Student: How does a small binder cover a site where greasy side chains sit among charged groups and exposed backbone? The target is a bacterial DUF2148 domain-containing protein, and the minibinder has 63 residues.

Target sequence: MSKQRSIKQFEEDRAAAARIAARLLLASGTTSPRVGGVGECTIHIVDDECDIEDLCQAVEDMADDNKAWKFFRRDAAMLRDADAVLLITSLRCLDDPADINCNMCGKITCDYLREAERLAPAPEVAFTGPLCVFRANNIAYALDGVISQARNLGVDYGVFWSAGAAAMRLGILPKATGFALAVAISVTEKSPFRDIPKRYDEINERTMNDRTIQRLWPQFRSIYS

Starting binder: GRRELVDLFARSRPSPKDAFFIAVQYAYASDPSTEEGRRDVFVAFALFQMAANGDDDFERLLD

Modelled complex:
Amino acid sequence: MSKQRSIKQFEEDRAAAARIAARLLLASGTTSPRVGGVGECTIHIVDDECDIEDLCQAVEDMADDNKAWKFFRRDAAMLRDADAVLLITSLRCLDDPADINCNMCGKITCDYLREAERLAPAPEVAFTGPLCVFRANNIAYALDGVISQARNLGVDYGVFWSAGAAAMRLGILPKATGFALAVAISVTEKSPFRDIPKRYDEINERTMNDRTIQRLWPQFRSIYS
Amino acid sequence: GRRELVDLFARSRPSPKDAFFIAVQYAYASDPSTEEGRRDVFVAFALFQMAANGDDDFERLLD
């Protein structure tokens, strides 16, 4: 009986492990505490290669819609190496009003907030806001649960609000979604999600340019001597 | 302003949860109907994402 294992089988099992991990992360985010009892977060998994690529392309396309979003291109490059993406949503107040009238969102009453939520988003706006403060903050608790479980499992993760915005534009999230956040995961030997602070080439180019000028200065002196 | 927010993130190095709370607070103070307010919202969530991912080069967002 052959005992040889293939690299292809390893890659299949690694990808399957990542998909299982995504579901465990979803469970941890789902059971995380909530503030105030208003609105639920929902968590959705994108783990098909084509669907991940569609998401990444949408992130990249958004980079052209607003100069402030040029950062999205770097995000898309990192996301393309994801084995799975979790999309954590916060639902709008329209669909489950609390009517607390706390004024924390800046609207006088929750009725004013709901009127603002009925406005169509502009192309240069990433999310449909404003949101109830409690609904927005519940994202943080779900995120903490997801991240804590990723650490427990030894799974690499990256957090991308860019992909949350792109997912909303793709129309793949519940209609009631007002804000979404992406957590990409990878089961690889090197995390693809670390944002490399300033390319080493940029720093080295600046340093090299200064050193080149300094290196040439003695030659100018020798010409005049 | 955006300068103060960048300085806060650089100084305090918040956890992903706390970074999100801070970003939400700052975004709620912004007027999304204006270009300046939309940029403020972007910077808030970009800072959150950088902090959550261990990227501490926050200064690059002040362009």

Tutor: It has to bury nonpolar surface while finding partners for the polar groups it shields from water. Every structure and binding outcome here is a prediction from a modelled interface, with nothing measured. Each variant is built on, and compared with, the best design so far, our baseline.

Student: Binder A52, in helix 3, rests against target V159. If A52I is made, does binding suffer?

Tutor: Yes, predicted binding suffers, so alanine stays. No reliable pose emerges, but a branched side chain may be too bulky this close to the target strand.

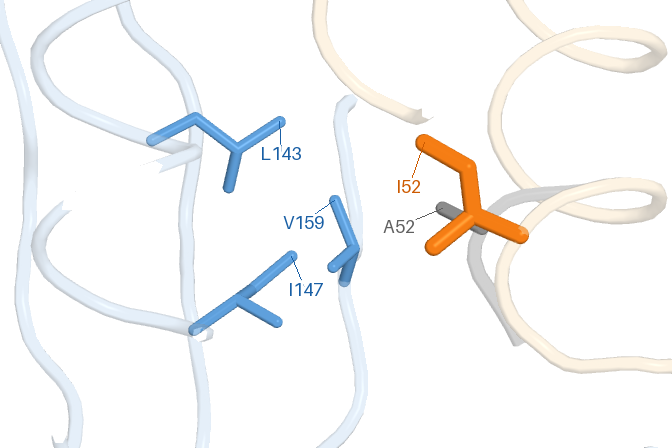
A52I near target L143, I147 and V159, with the old side chain gray, the new one orange and target residues blue. Each close-up shows one of several predicted models, with close polar atoms joined by dashes; the text counts only contacts that most of the models share.

Student: Binder F48 nestles against target L143, V159 and L181. What is the expected effect of F48L?

Tutor: It is expected to diminish binding, and the baseline stands. The variant cannot be placed with confidence. Perhaps leucine fills this hydrophobic patch less completely than the ring does.

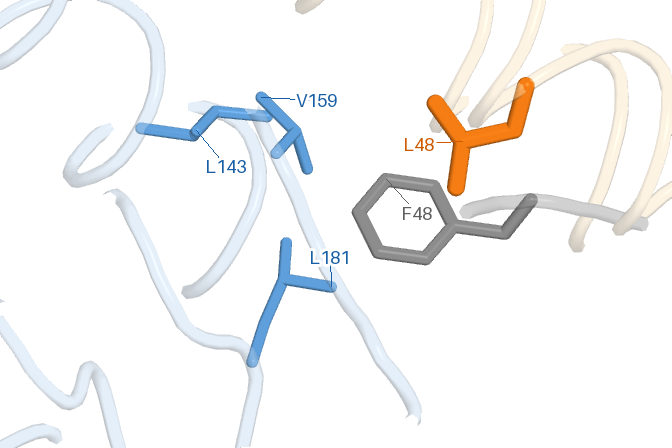
F48L with target L143, V159 and L181.

Student: Binder F21, in helix 2, touches target N137, A140 and Y141. Does F21L show enhanced affinity over the baseline?

Tutor: Yes, modelled affinity is enhanced, and F21L joins the baseline. Leucine keeps target N137 and A140 while trading Y141 for A136. The smaller side chain probably sits more comfortably against this target helix.

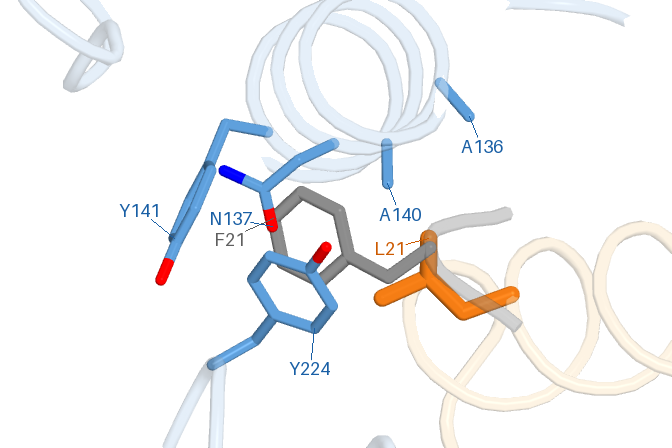
F21L with target A136, N137, A140 and Y141.

Student: Binder Y28 contacts target M104, C105, P130, L131 and V133, hydrogen-bonding to the backbone of the last two. Should I expect Y28R to leave binding intact, or change it?

Tutor: Expect a change for the worse, so it is dropped. The binder shifts, and arginine lies against target M104 and C105, bonding to the M104 backbone. Losing the hold around target P130 and L131 may be the cost.

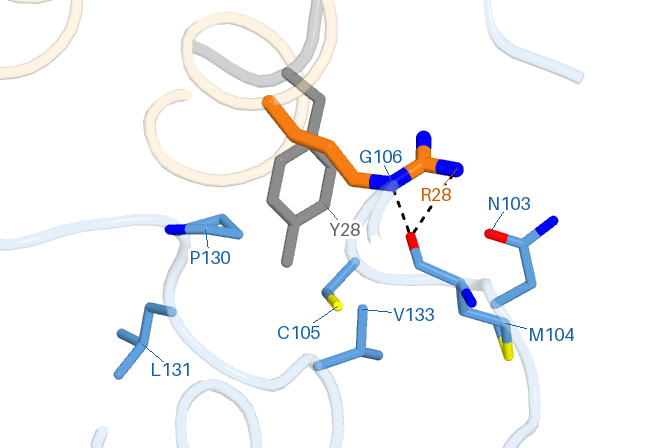
Y28R with target M104, C105, P130, L131 and V133.

Student: Binder L62, in helix 4, only grazes target E205. Any binding benefit from L62Q?

Tutor: None, it is a predicted liability, and leucine stays. The pose moves, and glutamine finds no lasting partner on the target. The contacts don't explain the loss.

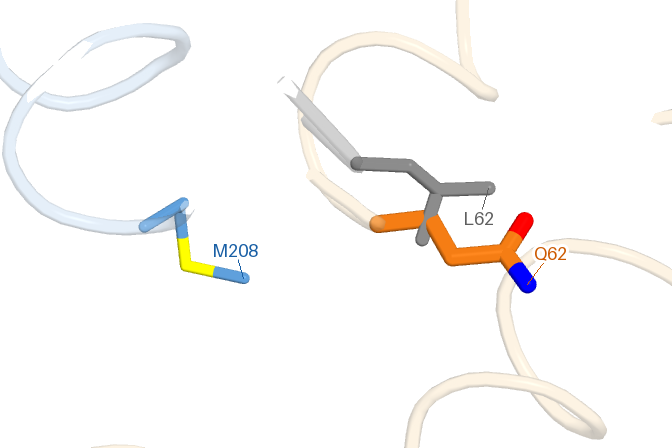
L62Q with target M208.

Student: If F48E replaces the binder's ring beside target L143, V159 and L181, does binding suffer?

Tutor: Yes, computed binding suffers badly, and the baseline is unchanged. There is no dependable pose, though burying a carboxylate among nonpolar side chains would likely be expensive.

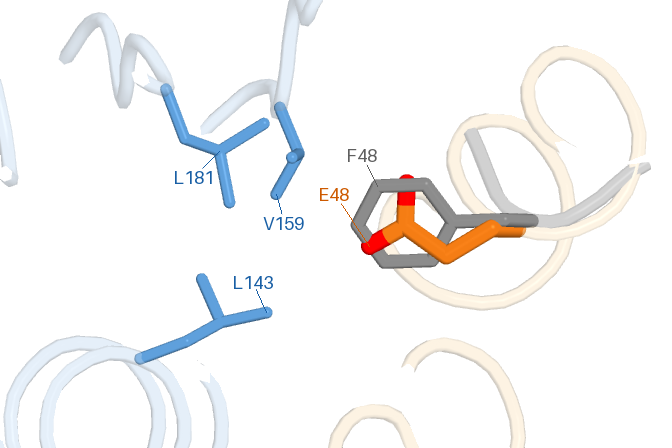
F48E with target L143, V159 and L181.

Student: Binder Q49 lies along target V159, F160 and W161, hydrogen-bonding to target D75 and the W161 backbone. What is the expected effect of Q49W?

Tutor: It is expected to diminish binding greatly, so glutamine stays. No trustworthy pose results. The bulky indole presumably cannot reproduce the bonds of a slender amide that both donates and accepts.

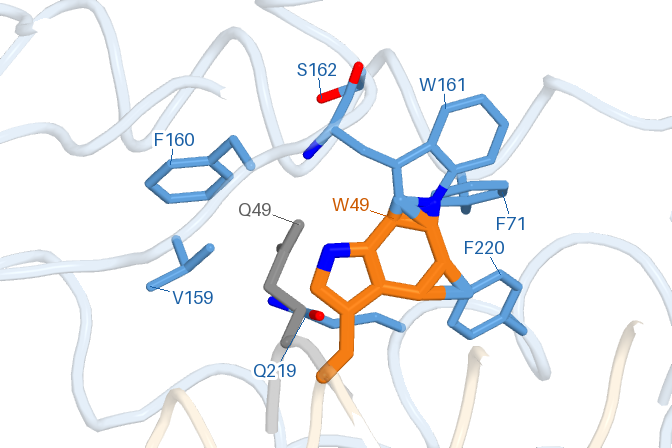
Q49W with target F71, V159, F160 and W161.

Student: Does Q49F, replacing that same partner of target D75 and W161, enhance affinity?

Tutor: No, predicted affinity is sharply diminished, and the mutation is discarded. Placement is again uncertain, but a phenyl ring can form neither of glutamine's hydrogen bonds, which plausibly matters.

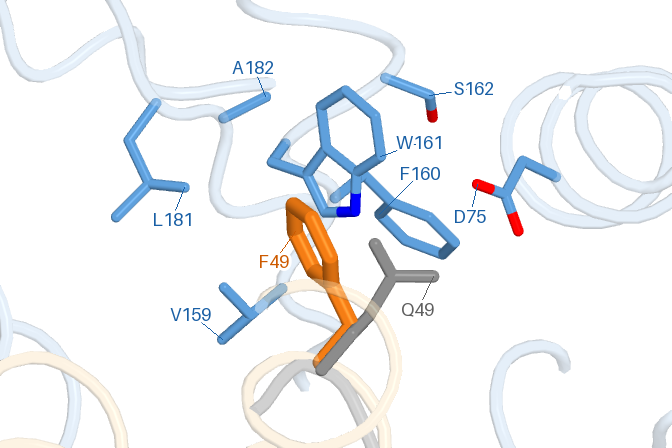
Q49F with target D75, V159, F160 and W161.

Student: And should Q49K, at that position facing target D75, leave binding intact or change it?

Tutor: It changes modelled binding much for the worse, so the baseline holds. No convincing pose appears. Lysine could pair with aspartate, but it cannot accept a hydrogen bond, suggesting that opposite charge is no substitute for the amide.

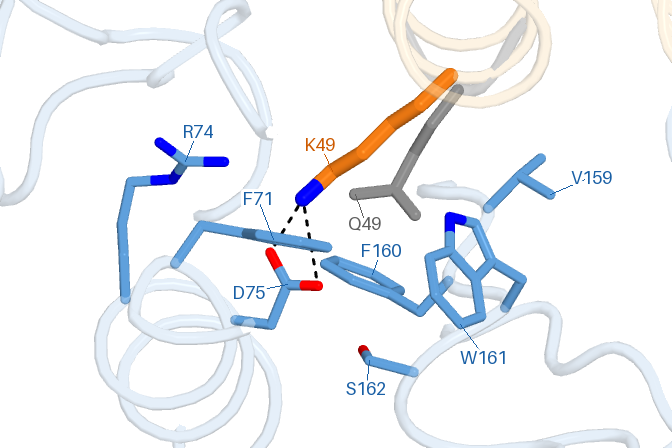
Q49K with target R74, D75, V159, F160 and W161.

Student: Binder A46, in helix 3, just brushes target W161 and I203. Any benefit from A46Q?

Tutor: Yes, a large predicted benefit, making the baseline F21L+A46Q. In an adjusted pose, glutamine leans on target F71 and hydrogen-bonds to W161. Its extra reach seems to turn a marginal position into a useful one.

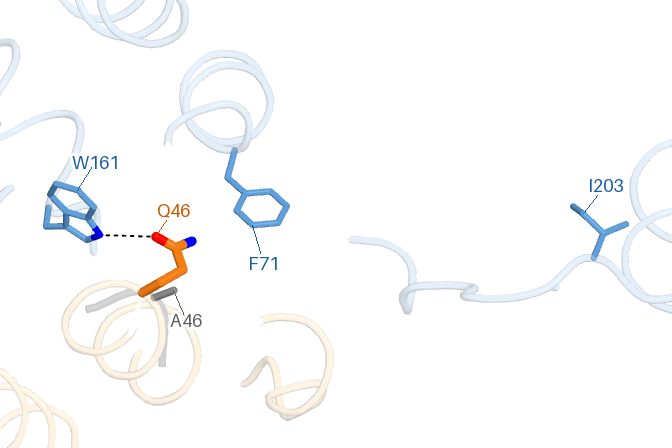
A46Q with target F71, W161 and I203.

Student: Binder E35, also in helix 3, has no persistent target contact. If E35H is made, does binding suffer?

Tutor: Yes, predicted binding suffers severely, and glutamate stays. Histidine meets target Q214, but the binder moves: its F20 loses target L181, its L21 loses target A136, and its Q49 stops touching target F160. The new contact may come at the expense of the central packing.

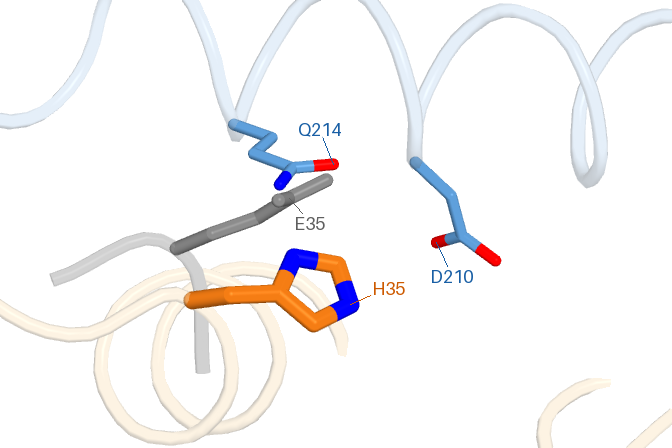
E35H with target D210 and Q214.

Student: Binder Q49 still bonds to target D75 and the W161 backbone. What is the expected effect of Q49I?

Tutor: It is expected to diminish binding greatly, so it is not kept. Isoleucine still touches target V159, F160 and W161, but both hydrogen bonds vanish, the pose shifts, and binder F20 loses target L181. Packing alone appears insufficient here.

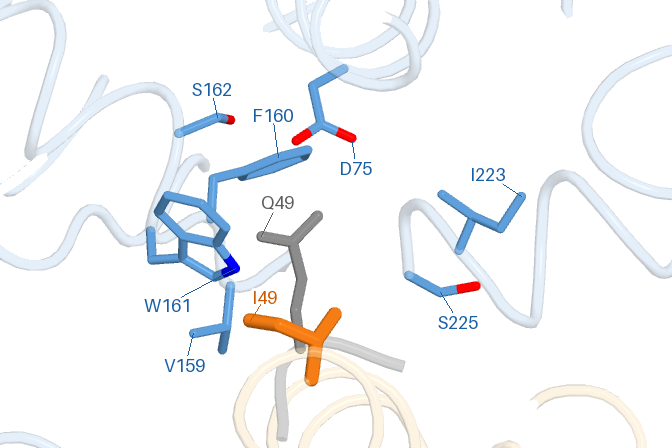
Q49I with target D75, V159, F160 and W161.

Student: Binder Y28 still spans target M104, C105 and P130, with bonds to the L131 and V133 backbone. Does Y28N enhance affinity over the baseline?

Tutor: Yes, computed affinity is enhanced, and Y28N is carried forward. Asparagine keeps target P130 and the L131 backbone bond, both of which arginine gives up. As the binder resettles, its V24 gains target L131, and its R38 gains target E124 and V125. A shorter side chain may preserve the hold on this loop while letting other residues approach.

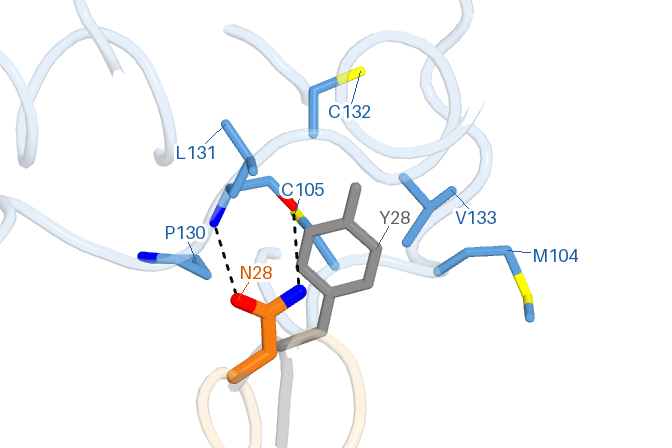
Y28N with target M104, C105, P130, L131 and V133.

Student: Binder Y26, in helix 2, makes no consistent contact with the target. Should Y26F leave binding intact, or change it?

Tutor: It leaves predicted binding about the same, and the baseline keeps tyrosine. The pose shifts, but phenylalanine finds no stable contact either, so the hydroxyl seems to matter little.

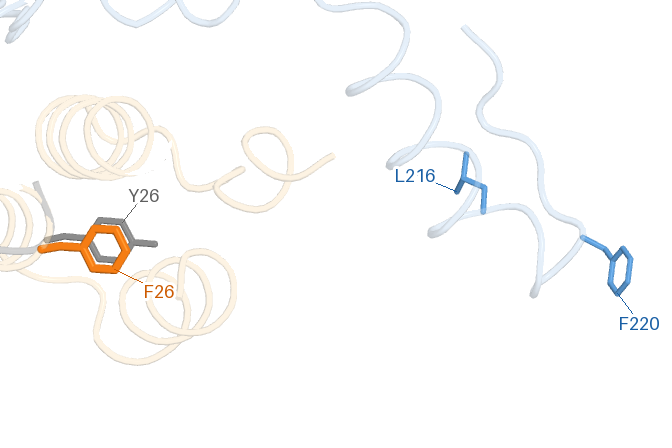
Y26F with target L216 and F220.

Student: Binder F48 still sits against target L143, V159 and L181. Any benefit from F48I?

Tutor: None, it is a predicted liability, and phenylalanine stays. Isoleucine fails to engage the target as the pose changes. Binder F45 gains target F127, but binder N53 loses its packing against target V159 and its backbone bond to target R194. Isoleucine is probably too short for the patch.

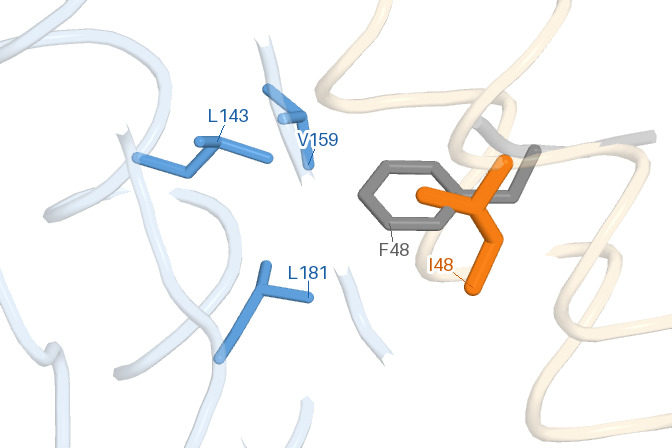
F48I with target L143, V159 and L181.

Student: Which design ranks best overall?

Tutor: F21L+Y28N+A46Q, which has a confidently modelled interface and is predicted to bind far better than the start.

Its sequence: GRRELVDLFARSRPSPKDAFLIAVQYANASDPSTEEGRRDVFVAFQLFQMAANGDDDFERLLD

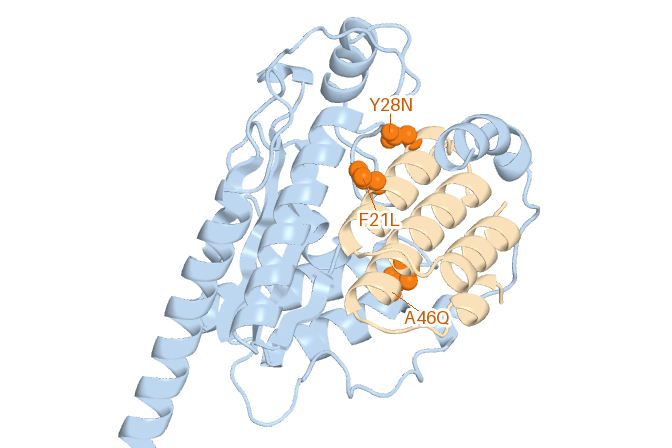
The final complex, with the target pale blue, the binder pale orange and side chains that differ from the start as orange spheres.

Student: So what does this target want from a binder?

Tutor: The predictions favor well-fitted nonpolar packing from binder helices 2 and 3, supported by amides. On helix 2, they prefer leucine to phenylalanine at 21, against target A136 and A140, and asparagine to tyrosine or arginine at 28, by the target L131 backbone. On helix 3, they favor glutamine at 46 for target F71 and W161, phenylalanine at 48 for the hydrophobic patch, glutamine at 49 for target D75 and the W161 backbone, and a small alanine at 52. Binder P16, K17, F20, V24, R38, F42, F45 and N53 also line the interface, though no variant tests them.

They disfavor extra bulk at binder position 52, smaller aliphatic side chains and especially an acid at 48, and aromatic, branched or cationic replacements at 49. They also favor keeping binder E35 and L62, a reminder that a residue with little target contact is not necessarily free to change.